Interviewer: The target is a DUF2283 domain-containing protein from Chryseobacterium: MKVFDYQNQDGKFIFISKDFPKSIEEKEVNLPKSIVIDYEIKHNATTHELHIKESRNGNILVYDVTNLSHNTLQKLIEDIKKSIRMNNFYLHKHFIPVS

The starting design is a 94-residue minibinder: SEINRRLKRLRPVGVTKEDKSRVKNRISSLSTDEERERYKERLENAIFRALENGDIARAKRFARHLAVAAVLVEKDPQEMLMYIDAIDDIMAAN

Computed backbone of the complex, before any changes:
Amino acid sequence: MKVFDYQNQDGKFIFISKDFPKSIEEKEVNLPKSIVIDYEIKHNATTHELHIKESRNGNILVYDVTNLSHNTLQKLIEDIKKSIRMNNFYLHKHFIPVS
Amino acid sequence: SEINRRLKRLRPVGVTKEDKSRVKNRISSLSTDEERERYKERLENAIFRALENGDIARAKRFARHLAVAAVLVEKDPQEMLMYIDAIDDIMAAN
């Protein structure tokens, strides 16, 4: 069973995952919010995957989020959408002409 | 250091007690984090529309309100700094 959790602090997401009981090791990924540019949720027959597009390398990060409750998943999606919106606000103000 | 200096310079310039009270009252009337985010999003969009129309004074007014809102609701200091930095650039526009 894949176990996923996250924290939202210090300008980053901290993604924590385990593949219990195949592994007892906890994997931690620190993802700066400033490099998150898009997301998608993909539904398979048995899993839900979070796909995150980042700006550093154009990579797509994939996380199995199936274990998250509906409310927790919606909160994570809201947090990601906010990060993308804030990045767009910051970038967009540089490209609007001022007189 | 330099970060601390920038934070001091990014304090909302021209924000009045009335601006603070108006935004605080509006935030207090919202019951969910989603509603608070939508309020900030509406301010962001109002700023963009004002800038597109060349209405710099209106953009600055909405930017002051957004600065107060960010200070009141942002839990992540790095995200608060992003808002204040972007708003400072808008307040410097001519």

How does it sit on the target?

Designer: All structures and outcomes here are computed predictions, not measurements. Binder helices 3 and 5 lie against a target helix. The binder's I47, F48, L66, Y83, A86 and I90 gather around target F89, while its acidic E37, E44, E74, D76, E79 and D89 form salt bridges among target K33, K82, R85 and K93. This design is our first reference.

Interviewer: What does L51->F/Q78->M do to the binder?

Designer: It is predicted to strengthen binding, and both changes enter the reference. On helix 3, the larger F51 keeps leucine's contact with target I96 and also reaches P97. On helix 5, M78 lies against target D10 and G11, as glutamine does. Extra nonpolar contact may help, but neither change can be credited alone.

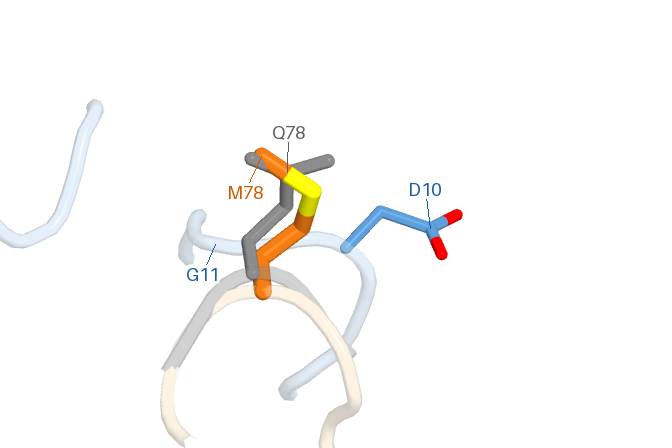
Q78->M beside target D10 and G11, with the old side chain gray, the new one orange and target residues blue. The close-ups each come from a single predicted structure, whose polar contacts are dashed; the text counts only contacts that most of the models share.

Interviewer: How about K40->V, on helix 3?

Designer: Computed binding goes down sharply. Binder K40 sits near the target's positive K82 and R85, so removing its charge might seem helpful, yet the valine design has no reliable placement on the target. The contacts don't explain this.

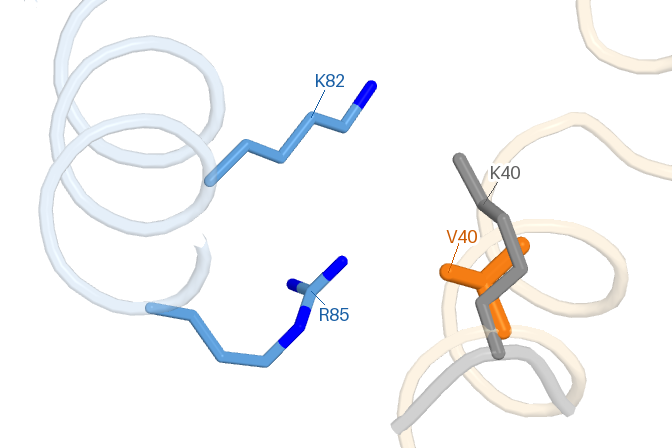
K40->V near target K82 and R85.

Interviewer: And K40->A/E41->R?

Designer: That is a much poorer predicted binder, and its position on the target is uncertain. It removes one positive charge near target R85 but adds another at binder position 41, where glutamate rests against that arginine. The two effects can't be separated.

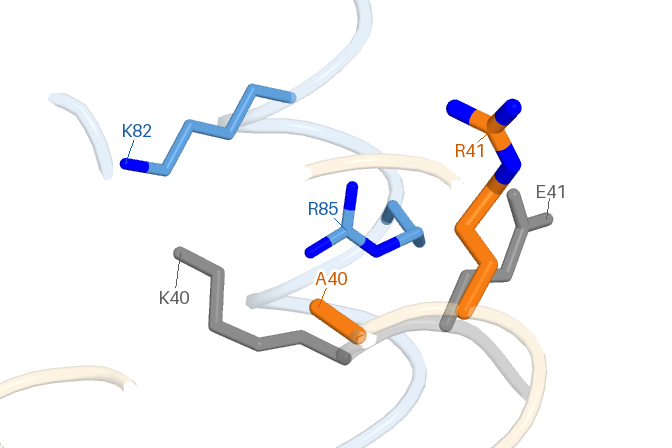
K40->A/E41->R overlaid on the reference pose, with target K82 and R85.

Interviewer: What happens with E41->L alone?

Designer: It scores far below the reference. Leucine still touches target R85, but elsewhere binder A86 loses contact with target Y90. A purely nonpolar side chain may be a poor neighbor for this charged patch.

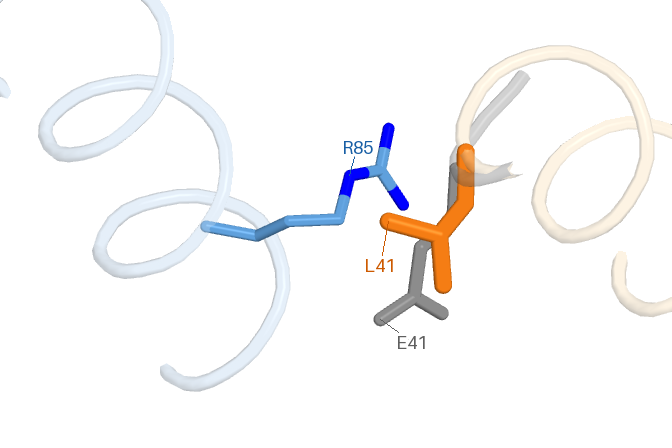
E41->L next to target R85.

Interviewer: What about K40->Q/F51->V?

Designer: The pair is predicted to be severely damaging, and no dependable complex emerges. Glutamine removes the charge near target K82 and R85, while valine has less reach toward target I96 and P97 than phenylalanine. Either could be responsible.

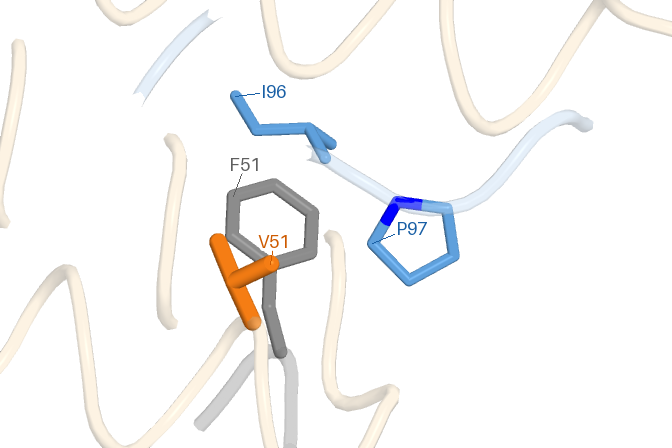
F51->V superimposed on the reference pose, with target I96 and P97.

Interviewer: How does K40->H fare?

Designer: Predicted binding falls steeply, again without a clear docking position. Histidine is shorter than lysine and mostly neutral. Lysine may supply something, perhaps support for its own helix, that outweighs its closeness to target K82 and R85.

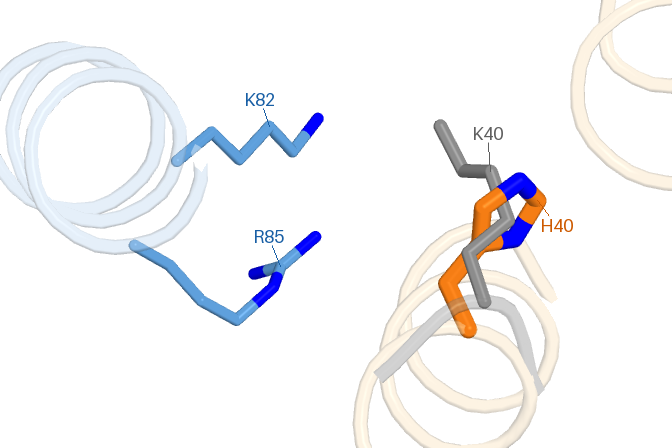
K40->H alongside target K82 and R85.

Interviewer: What comes of I47->V/F51->Y?

Designer: It is predicted to weaken binding. One carbon shorter, binder V47 no longer holds contact with target F89, and Y51 touches target F95 in place of I96 and P97. Either the gap or the shifted ring could loosen the nonpolar packing of helix 3.

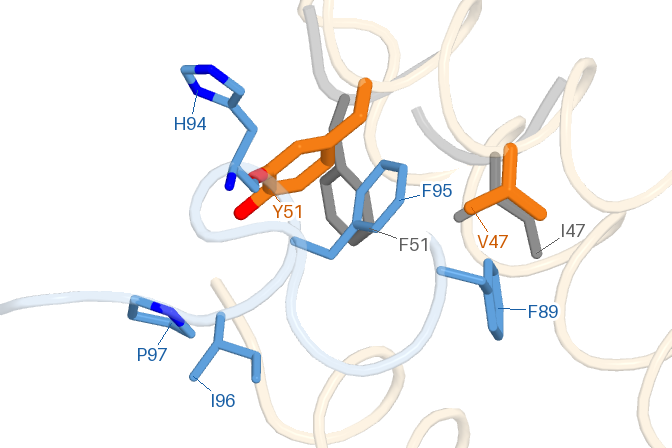
I47->V/F51->Y with target F89, H94, F95, I96 and P97.

Interviewer: And E34->S/E44->L, both on helix 3?

Designer: This design scores far below the reference and can't be placed with confidence. Binder E34 has no consistent partner in the reference, whereas E44 forms a salt bridge with target R85 and touches F89. Leucine can't make that bridge, which makes it the likelier cause, though the changes come together.

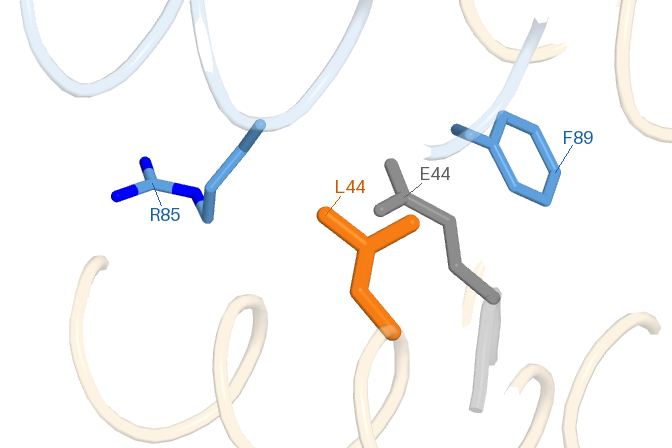
E44->L beside target R85 and F89.

Interviewer: What is the prediction for E44->Q/F48->N?

Designer: Computed binding drops a long way, leaving the arrangement unresolved. Glutamine keeps the shape of binder E44 but lacks the charge to pair with target R85. Asparagine removes the ring that F48 lays against target F89 and H92. Both losses plausibly matter.

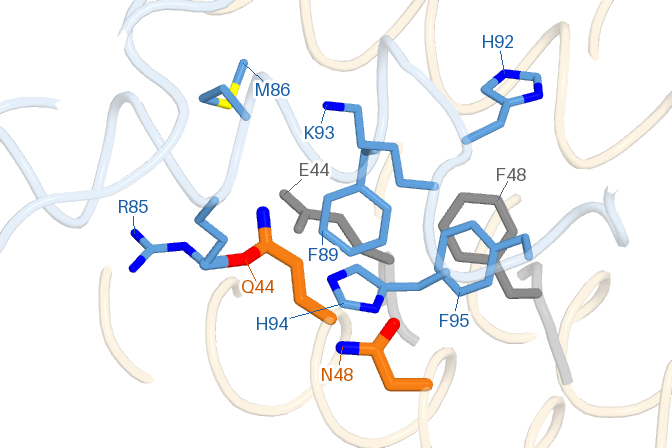
E44->Q/F48->N among target R85, M86, F89, H92, K93, H94 and F95.

Interviewer: Where does E37->K/A86->M land?

Designer: Far below the reference in predicted binding, with no convincing fit. On helix 3, binder E37 bridges to target K82 and R85, which lysine would be expected to repel. On helix 5, methionine may crowd the space that A86 occupies among target F89, Y90 and K93. This design can't apportion the blame.

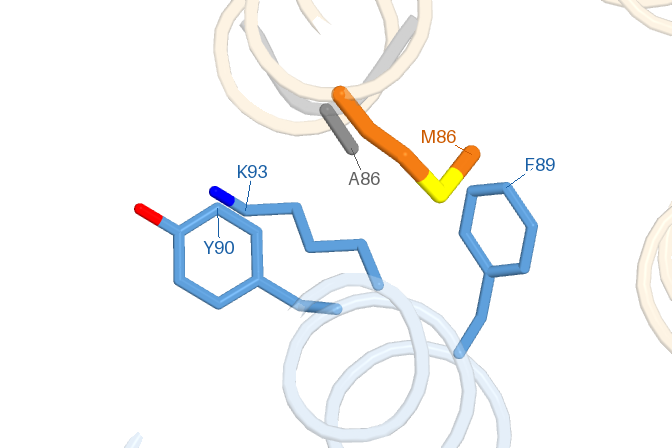
A86->M laid onto the reference pose, with target F89, Y90 and K93.

Interviewer: What about E79->D, on helix 5?

Designer: It is predicted to be advantageous, so D79 joins F51 and M78 in the reference. The shorter acid keeps the salt bridge to target K33 and the contact with M86, but gives up the bridge to K82. The contacts alone don't explain the gain. Perhaps a less flexible side chain costs less to hold in place, while binder E37 and E74 still pair with that lysine.

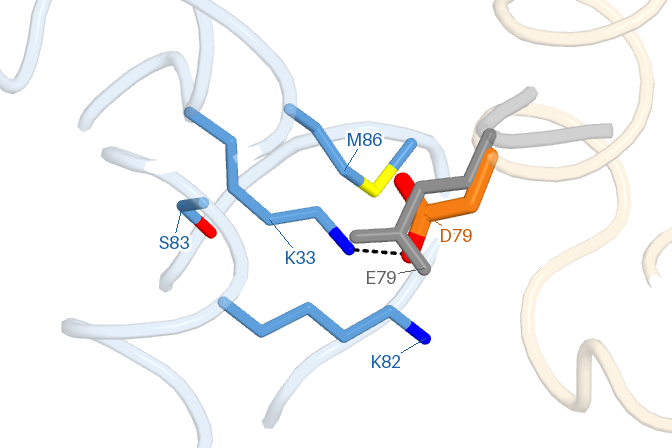
E79->D with target K33, K82, S83 and M86.

Interviewer: How does E41->K/F62->Y compare?

Designer: The pair is predicted to be tolerated, scoring about level, and the reference stays as it is. Binder K41 lies against target R85 just as glutamate does, and neither ring at position 62, on helix 4, has a steady target contact. Set beside the leucine result, this suggests position 41 suits a long polar side chain that needn't be acidic, although Y62 could mask a cost.

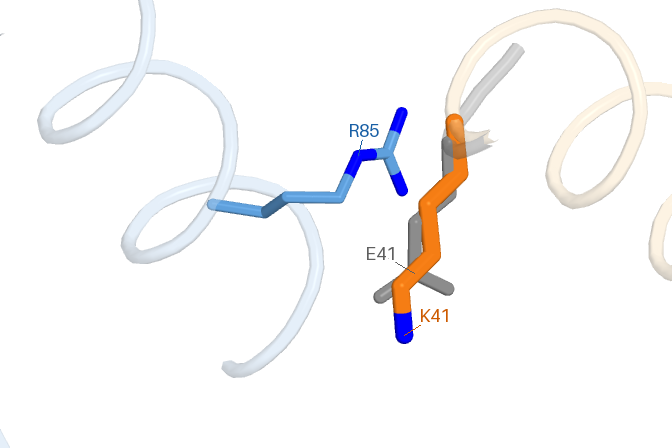
E41->K next to target R85.

Interviewer: And E37->K by itself?

Designer: It is predicted to weaken binding greatly, and the binder finds no trustworthy position. This reversal is therefore enough on its own, probably because it replaces salt bridges to target K82 and R85 with repulsion.

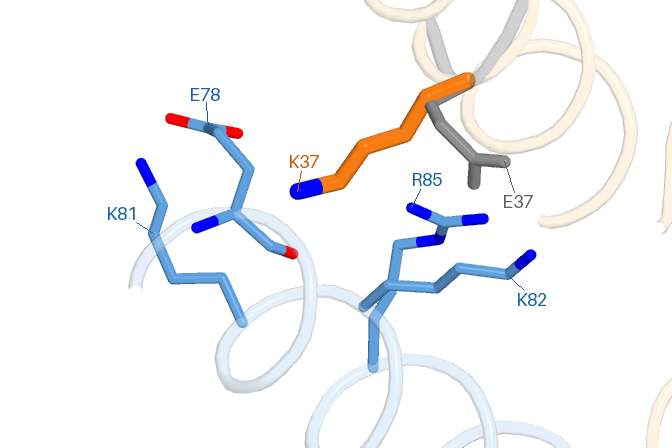
E37->K overlaid on the reference pose, with target E78, K81, K82 and R85.

Interviewer: What does A86->Q do?

Designer: It gives a poorer predicted binder. Glutamine still touches target F89, Y90 and K93, but neighboring binder D85 loses its hydrogen bond to target Y90. The added bulk may disturb the close approach that alanine allows.

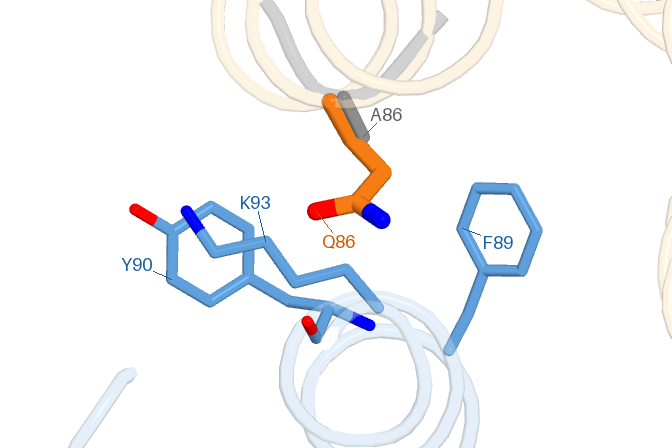
A86->Q among target F89, Y90 and K93.

Interviewer: How about E74->A, in the loop before helix 5?

Designer: Computed binding goes down heavily. Binder E74 forms a salt bridge with target K82, whereas alanine makes no lasting target contact. That bridge seems important, perhaps especially so when binder D79 doesn't reach the same lysine.

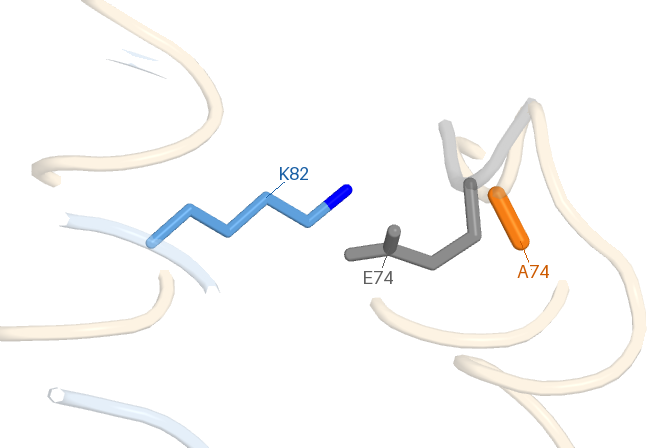
E74->A near target K82.

Interviewer: What follows from E37->N/Y83->Q?

Designer: A much poorer predicted binder, with no well-defined complex. Neutral asparagine can't replace the salt bridges from binder E37 to target K82 and R85. On helix 5, glutamine replaces a tyrosine that covers target M86 and F89 and hydrogen-bonds to R85. Either loss might suffice.

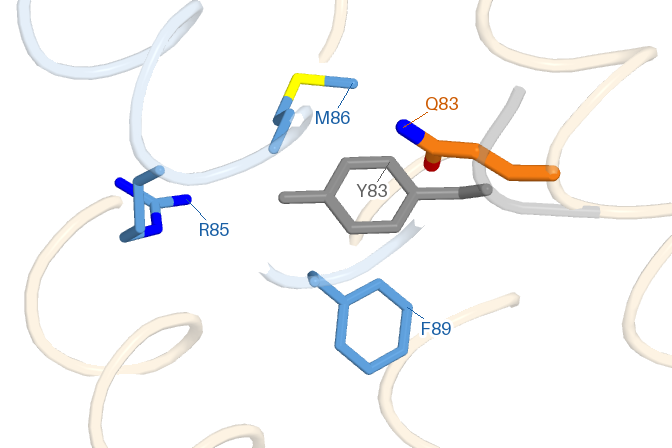
Y83->Q superimposed on the reference pose, with target R85, M86 and F89.

Interviewer: And E44->D/Y83->F?

Designer: That is predicted to be highly damaging, and the binding geometry becomes uncertain. Both changes are conservative, but both affect partners of target R85. Aspartate shortens the acid that bridges to it, and phenylalanine lacks the hydroxyl that hydrogen-bonds to it. That arginine may need precisely placed partners, though neither change is isolated.

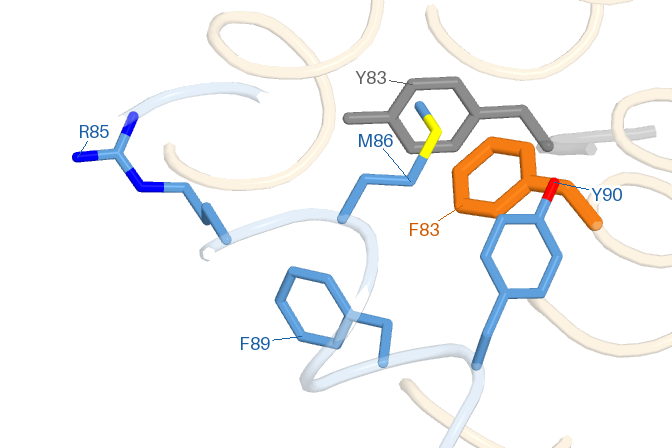
Y83->F with target R85, M86, F89 and Y90.

Interviewer: Which design comes out best overall?

Designer: The one carrying L51->F/Q78->M/E79->D, a far better predicted binder than the start, with a confidently modelled interface: SEINRRLKRLRPVGVTKEDKSRVKNRISSLSTDEERERYKERLENAIFRAFENGDIARAKRFARHLAVAAVLVEKDPMDMLMYIDAIDDIMAAN

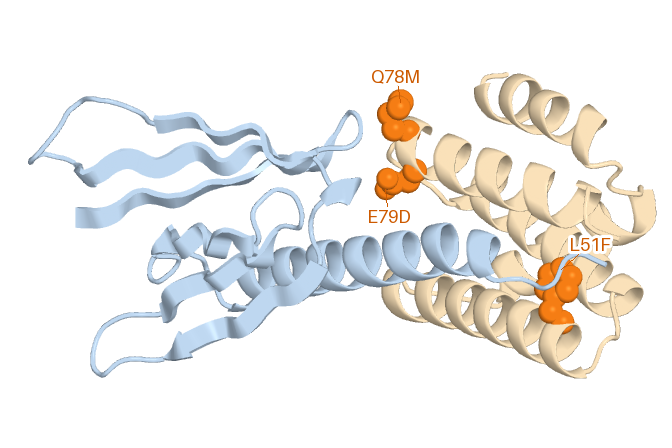
The final complex, with the target pale blue, the binder pale orange and side chains that differ from the start as orange spheres.

Interviewer: So what does this target want from a binder?

Designer: The predictions favor acids facing its positive residues, beside a nonpolar cluster around its F89. That means glutamate at binder positions 37, 44 and 74 for target K82 and R85, and aspartate at 79 for target K33. Around target F89, they favor keeping binder I47, F48, Y83 and the small A86, though evidence for the first three comes from paired changes. Binder F51 and M78 are favored together, toward target I96 and the D10 and G11 loop respectively.

They disfavor removing or reversing the salt-bridging charges, trimming the nonpolar cluster, enlarging binder position 86 or putting leucine at 41. They also favor keeping binder K40 despite its positive neighbors, since every design that replaces it scores far lower.